The target is Colicin D immunity protein domain-containing protein, from Snodgrassella.

Target sequence: MLKDNEEITISGENLIDALSIIEFFLISFKNITRYYYDNVYPDIDRVGYEKEIARFIDNKHLIQELARLRAILSENFNDELGIDDMDDIERAMEKIKYWEKPGD

Starting nanobody, numbered sequentially along the chain: QVQLVESGGGLVQPGGSLRLSCAASGFNFQILAMTWVRQAPGKGPEWIAVILLGIAEPRTDSTKGRFTISRDNAKNTLYLQMTSLKPEDTALYYCAKLSFKDTPGKIHYRGPGTQVTVSS

Predicted structure:
Amino acid sequence: MLKDNEEITISGENLIDALSIIEFFLISFKNITRYYYDNVYPDIDRVGYEKEIARFIDNKHLIQELARLRAILSENFNDELGIDDMDDIERAMEKIKYWEKPGD
Amino acid sequence: QVQLVESGGGLVQPGGSLRLSCAASGFNFQILAMTWVRQAPGKGPEWIAVILLGIAEPRTDSTKGRFTISRDNAKNTLYLQMTSLKPEDTALYYCAKLSFKDTPGKIHYRGPGTQVTVSS
């Protein structure tokens, strides 16, 4: 890790923007789960939950907002390449195991 | 070792279409922003569009709506679908791998490019 990247300074305004994205999806998913998966007997509406989650992801542009969150959090990193042809964040992300379609 | 190799350029008549391809290797293709840039003689480089995670952002108004950037992560390939081509689209087109931060993105690597010539 480059010395410059051991500590990252980010503006409070940019941090609030990042937190706002997190808060919106965190609370919204909690509300959807609470509505469809009441912990009080009787039955959980699994089909309704599945439909609402898919609709919410699509209509609220979750992927675009996560990409924006990623951009906010990475903005102030020094992105010089190491001898392995990776910057510091790229190298760290190599450890993530992403979902892949079964059979691939 | 990072490699980017463009193909699909050539001579085409005005109003025609071309699909450019960029074969990528040596890095984790699916997590990084990619871009197409064009360079015409006597002009500065022009960023056409950036794509991250399947989300495309056009960067040049004159090609918006006519050129579509896309990617196939399974094939490690970036595409530029070009339609309604005009003589002013004549340029060297190259793909580029950006740094992990896509705004403002730093070009880490570019390919040698493929020539597109639009002429009668």
């Amino acid at each position: 890790m480059l010395k410059d990247n051991e500590e990252i300074t980010i503006s409070g305004e940019n941090l609030i923007d990042a937190l706002s994205i997190i808060e919106f999806f965190l609370i919204s998913f909690k509300n959807i789960t609470r509505y469809y998966y009441d912990n009080v007997y009787p039955d959980i509406d699994r089909v309704g939950y599945e439909k609402e989650i898919a609709r919410f992801i699509d209509n609220k542009h979750l992927i675009q907002e996560l990409a924006r969150l990623r951009a906010i959090l990475s903005e102030n990193f020094n992105d010089e390449l190491g001898i392995d042809d990776m910057d510091d964040i790229e190298r760290a992300m190599e450890k993530i195991k992403y979902w892949e379609k079964p059979g691939d | 070792q990072v490699q980017l190799v463009e193909s699909g350029g050539g001579l085409v008549q005005p109003g025609g279409s071309l699909r450019l391809s960029c074969a990528a290797s040596g890095f984790n293709f699916q997590i990084l922003a990619m871009t197409w840039v064009r360079q015409a003689p006597g002009k500065g480089p022009e960023w056409i569009a950036v794509i991250l995670l399947g989300i495309a952002e056009p960067r040049t108004d004159s090609t918006k709506g006519r050129f579509t950037i896309s990617r196939d992560n399974a094939k490690n390939t970036l595409y530029l679908q070009m339609t309604s081509l005009k003589p002013e689209d004549t340029a060297l087109y190259y793909c580029a791998k950006l740094s992990f931060k896509d705004t403002p993105g730093k070009i880490h690597y570019r390919g040698p490019g493929t020539q597109v010539t639009v002429s009668s």

Every structure and change in binding described here is predicted, not measured.

Problem: In the starting template, Ile31 rests on target Tyr98 and makes a backbone hydrogen bond to target Arg70, while Ser99 hydrogen-bonds to target Asp79. What is your best estimate: does I31L/S99D strengthen, weaken or preserve binding?

Solution: It weakens binding greatly, by this estimate, and no reliable complex emerges. Repulsion between the new Asp99 and target Asp79 is plausible, though Leu31 may contribute.

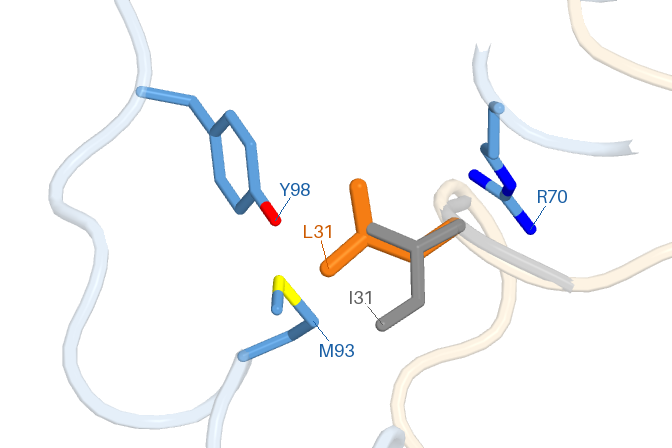
I31L overlaid on the template's pose near target Arg70, Met93 and Tyr98, with the old side chain gray, the new orange and the target blue. Throughout, dashed lines are the polar contacts of just the one model drawn; the discussion ignores those that don't recur across predictions.

Problem: Binder Asn28, in CDR1, only grazes target Tyr98. Is N28T likely to make the binder stickier?

Solution: No, predicted binding is about unchanged, so the template stays. Thr28 gains a hydrogen bond to target Glu94, perhaps worth little more than the bonds to water it replaces.

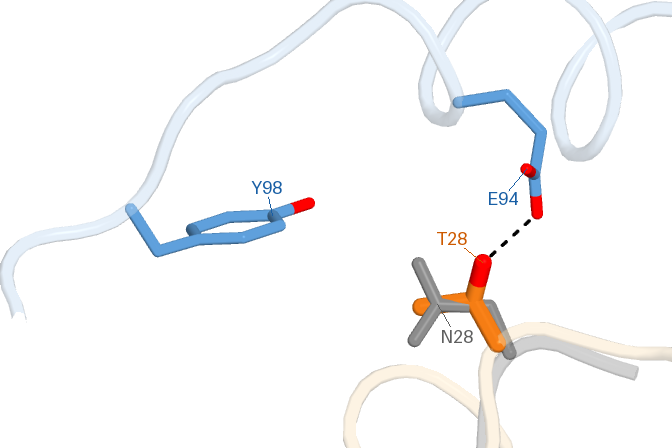
N28T with target Glu94 and Tyr98.

Problem: Binder Leu53, in CDR2, lies against Ala67 on a target helix. True or false: L53F makes a weaker binder.

Solution: False, it is predicted to be stronger and becomes the template. Phe53 touches both Ala67 and Ile63 of the target, suggesting that the larger ring covers more hydrophobic surface.

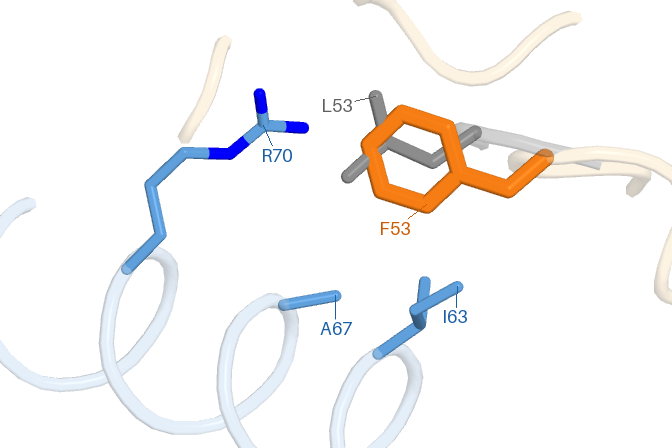
L53F with target Ile63, Ala67 and Arg70.

Problem: Binder Asn28 and Leu32 skim target Tyr98 and Glu90, respectively. Binder Lys101 lies along target Ser74 and Glu75, bonding to the backbone of target Phe77 and forming a salt bridge with target Asp79. Does N28I/L32N/K101L represent an improvement?

Solution: No, a large predicted regression, with no convincing binding mode. Leucine cannot make the lysine's polar contacts, a likely cost, although the three mutations are not separated.

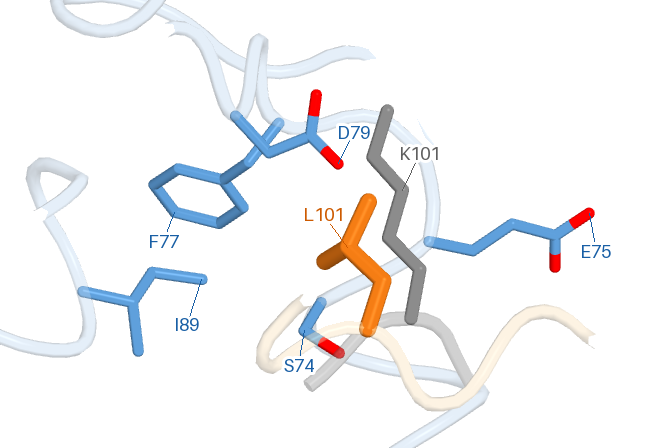
K101L with target Ser74, Glu75, Phe77 and Asp79.

Problem: Binder Asn28 still sits at the fringe of target Tyr98. Would you estimate that N28Y strengthens, weakens or preserves binding?

Solution: It weakens binding, by this estimate. Tyr28 does settle against target Tyr98, so the contacts do not explain the loss.

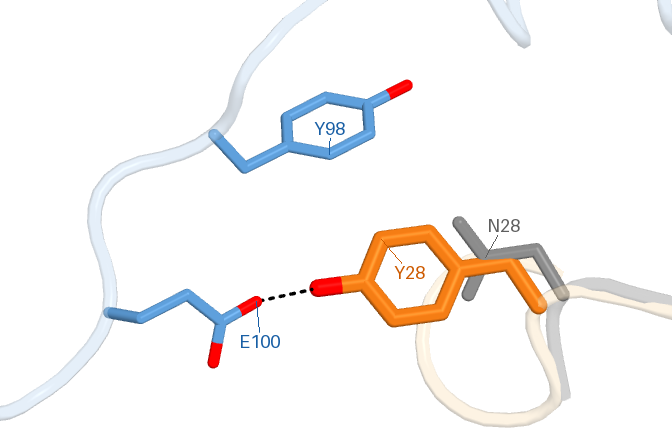
N28Y with target Tyr98 and Glu100.

Problem: Binder Leu32 brushes target Glu90, and Ile55 leans on target Gln64. Is L32V/I55V likely to make the binder stickier?

Solution: No, it is predicted to be far less sticky, with no dependable pose. Both side chains shorten, so either may fall short of its partner.

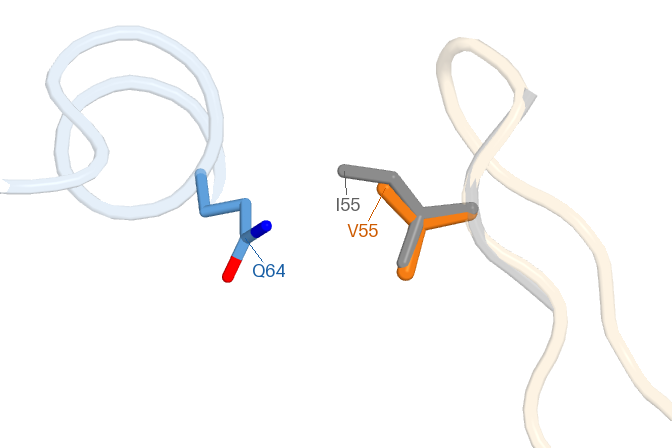
I55V overlaid on the template's pose, with target Gln64.

Problem: Binder Ser99 hydrogen-bonds to target Asp79. Binder His108 bonds to that residue's backbone and to target Glu90, while touching target Leu81 and Asp87. True or false: S99N/H108W weakens binding.

Solution: True, modelled binding is weaker. Both new residues hydrogen-bond to target Asp79, but Trp108 loses the histidine's other partners, perhaps because its larger ring fits poorly among them.

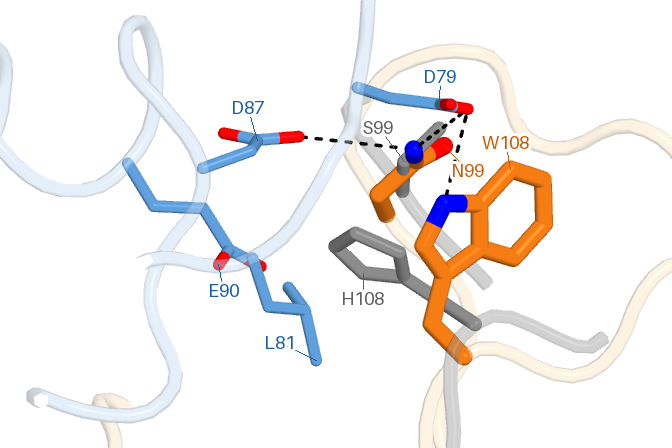
S99N/H108W with target Asp79, Leu81, Asp87 and Glu90.

Problem: Binder Ser99 and His108 hold target Asp79, while Phe100 nestles among target Arg70, Ile89, Glu90 and Met93. Does the S99K/F100L/H108Y variant improve binding?

Solution: No, it is a severe computed regression, and the binder cannot be placed with confidence. Changing three CDR3 contacts together probably disrupts the loop's fit.

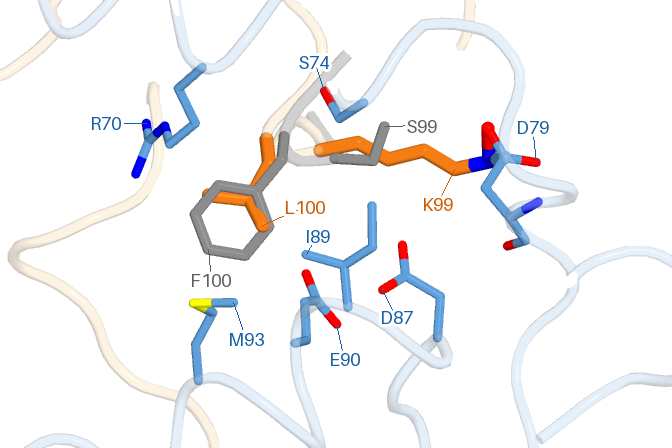
F100L and S99K with target Arg70, Asp79, Ile89 and Met93.

Problem: Binder Leu52 grazes target Ala67 and Arg70, Ile55 meets target Gln64, and Lys106 forms a salt bridge with target Asp79. Does L52E/I55N/K106A strengthen, weaken or preserve binding?

Solution: It weakens binding, by this estimate. Glu52 and Asn55 find no lasting partner, and Ala106 hardly reaches target Asp79. Lost packing and lost charge pairing could both matter.

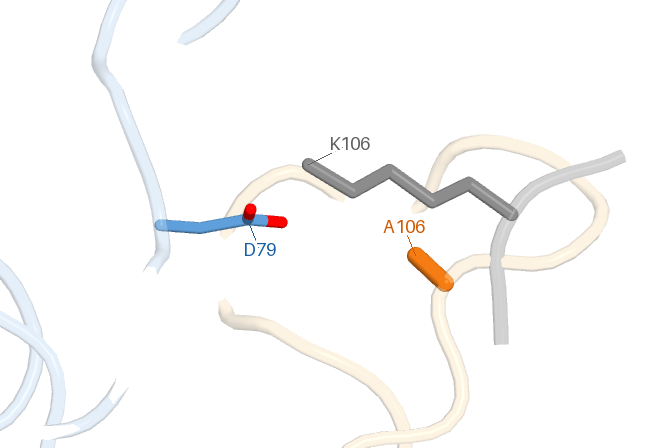
K106A with target Asp79.

Problem: Binder Leu32 and Leu98 lightly touch target Glu90, and Ser99 bonds to target Asp79. Is L32R/L98Y/S99Y likely to make the binder stickier?

Solution: No, it is expected to be much less sticky. Three bulkier residues may crowd the interface, but there is no trustworthy pose to check.

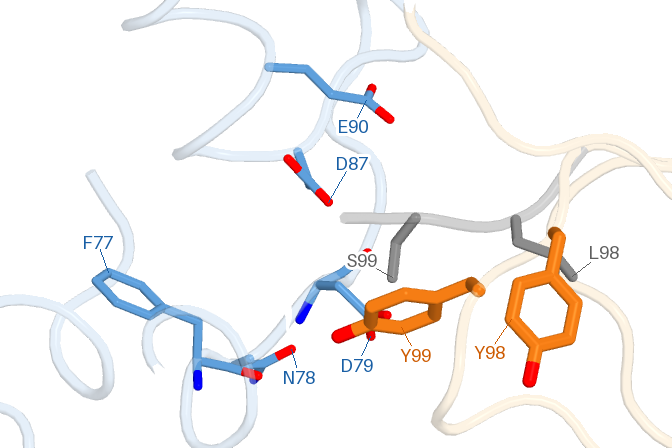
L98Y and S99Y overlaid on the template's pose, with target Asp79, Asp87 and Glu90.

Problem: Binder Asn28 and Leu32 make glancing contact with target Tyr98 and Glu90, while Ser99 hydrogen-bonds to target Asp79. True or false: N28T/L32I/S99P makes a weaker binder.

Solution: False, it is predicted to be far stronger, and all three mutations enter the template. Thr28 bonds to target Glu94, Ile32 presses against target Glu90, and Pro99 rests on target Asp79 without the serine's hydrogen bond. Binder Phe100 gains contact with target Ser74 and a backbone bond to target Arg70.

Proline restricts the backbone and may hold CDR3 in a favorable shape. Since N28T alone changes little on the earlier template, Ile32, Pro99 or their combination seems the likelier source.

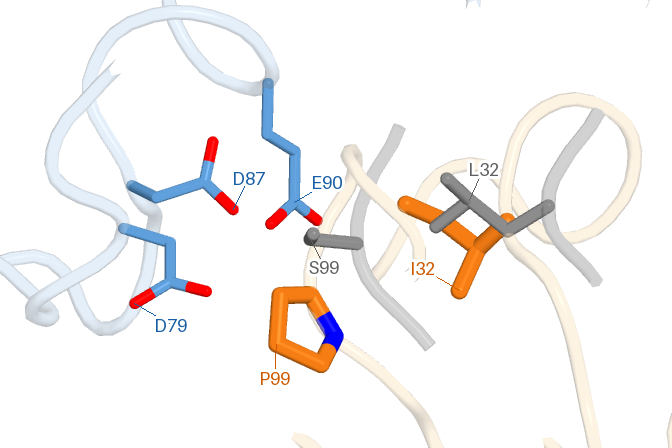
L32I and S99P with target Asp79, Asp87 and Glu90.

Problem: Binder Phe100 now touches target Arg70, Ser74, Ile89, Glu90 and Met93, whereas binder Asp102 has no steady partner. Does F100W/D102V represent an improvement?

Solution: Yes, a predicted improvement, and it becomes the template. Trp100 keeps the same partners, Val102 brushes target Arg70, and binder Ile31 gains target Met93. The larger ring may fill the site better, and removing a negative charge may suit this acidic surface.

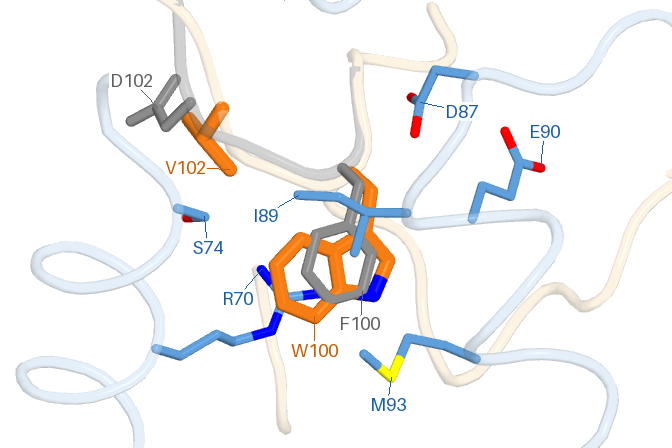
F100W/D102V with target Arg70, Ser74, Ile89 and Met93.

Problem: Binder Trp100 occupies that same site, and Thr103 hydrogen-bonds to target Asp79. What is your estimate for W100F/T103I: stronger, weaker or unchanged?

Solution: Weaker, by this estimate. Phe100 retains the tryptophan's partners, but Ile103 has no hydroxyl and loses the hydrogen bond. This fits a preference for tryptophan at 100 without isolating it.

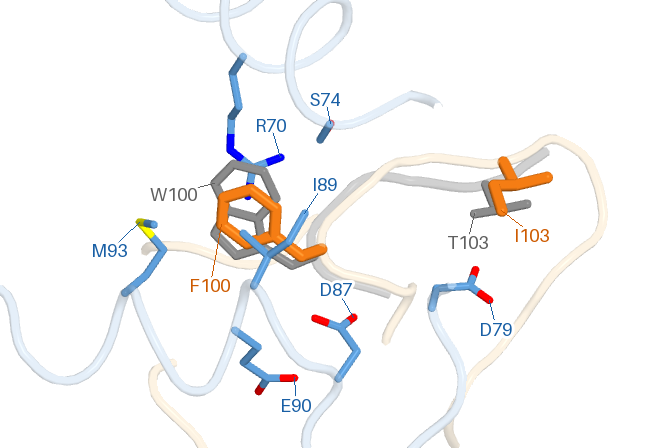
W100F/T103I with target Arg70, Asp79, Ile89 and Met93.

Problem: Binder Ile32, Leu52 and Pro99 sit against target Glu90, Arg70 and Asp79, respectively. Is I32V/L52Y/P99Y likely to make the binder stickier?

Solution: No, it is modelled as far less sticky. Tyr99 reaches target Asp79 and Leu81, but Val32 scarcely meets target Glu90 and Tyr52 has no stable contact. Binder Trp100 and Thr103 each lose a hydrogen bond, suggesting that CDR3 sits less well.

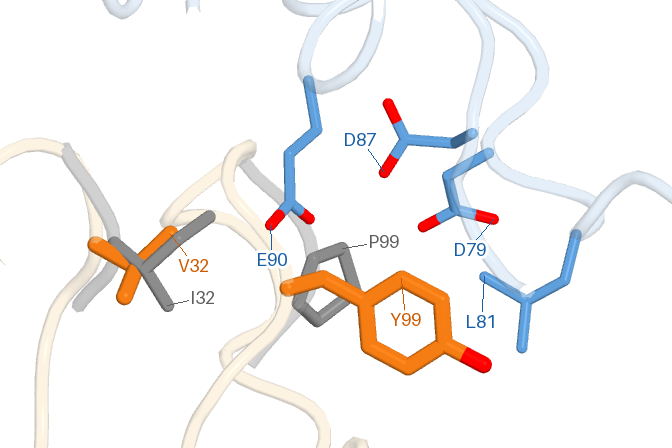
I32V and P99Y with target Asp79, Leu81 and Glu90.

Problem: Binder Ile32 leans on target Glu90. True or false: I32P weakens binding.

Solution: True, computed binding is weaker. Pro32 only skims target Glu90, and binder Ile31 loses its backbone bond to target Arg70. Here proline may both shorten the reach and distort CDR1.

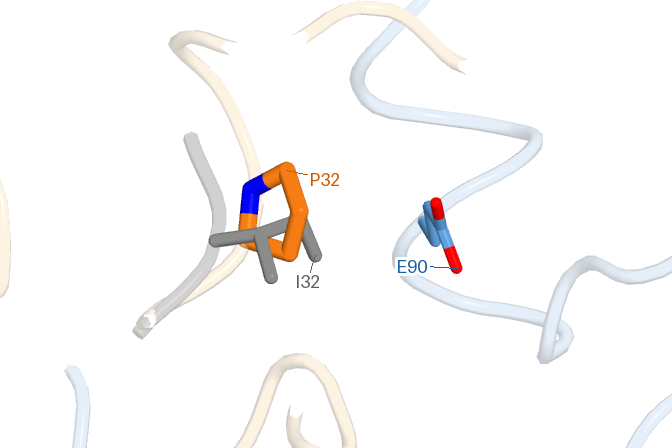
I32P with target Glu90.

Problem: Binder Ile32 and Pro99 are nonpolar residues touching two target acids, Glu90 and Asp79. Does I32H/P99K represent an improvement?

Solution: No, a large predicted regression. His32 hydrogen-bonds to target Glu90 and Lys99 forms a salt bridge with target Asp79. However, binder Lys97 loses its bridge to target Glu90, and binder Ile31 and Leu52 lose some packing. The new polar contacts apparently cannot repay the disturbance around them.

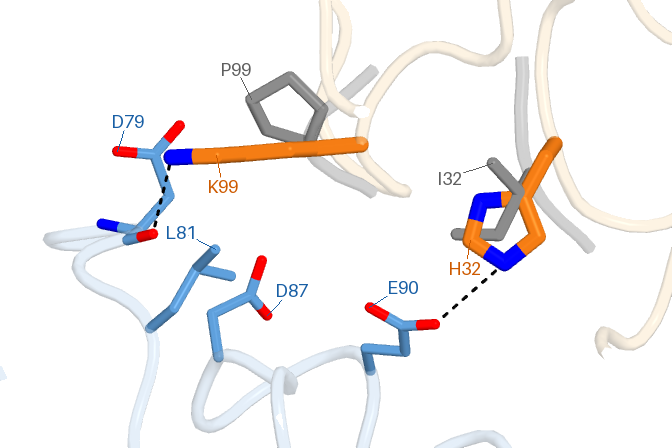
I32H/P99K with target Asp79, Leu81 and Glu90.

The best variant overall carries N28T/L32I/L53F/S99P/F100W/D102V. It has a confidently modelled interface and is predicted to bind far better than the start.

Its sequence: QVQLVESGGGLVQPGGSLRLSCAASGFTFQIIAMTWVRQAPGKGPEWIAVILFGIAEPRTDSTKGRFTISRDNAKNTLYLQMTSLKPEDTALYYCAKLPWKVTPGKIHYRGPGTQVTVSS

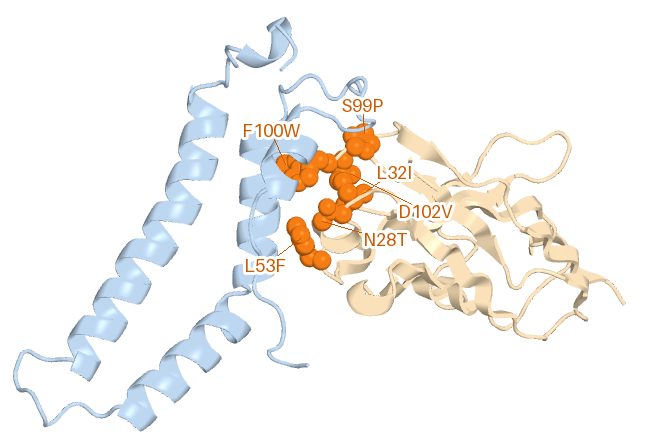
The final complex, with the target pale blue, the binder pale orange and side chains that differ from the start as orange spheres.

What does this target want? The predictions favor a large aromatic at binder position 100, probably tryptophan, between the target helices bearing Arg70 and Met93. Around it they favor hydrophobic packing: Phe53 over leucine at target Ala67, Leu52 at target Arg70, Ile55 at target Gln64, Ile31 at target Met93 and Tyr98, and Ile32 at target Glu90.

Along the target's acidic loop, the favored binder surrounds Asp79 with its compact Pro99 and polar Lys101, Thr103, Lys106 and His108. Binder Tyr109 bonds to target Asp85, and Lys97 pairs with target Glu90 on the adjoining helix.

The predictions disfavor tyrosine at binder position 28 and proline at 32. Less certainly, because these mutations come in groups, they argue against bulky or charged residues at 99, valine at 32, and removing the CDR3 side chains that bond to the acidic loop.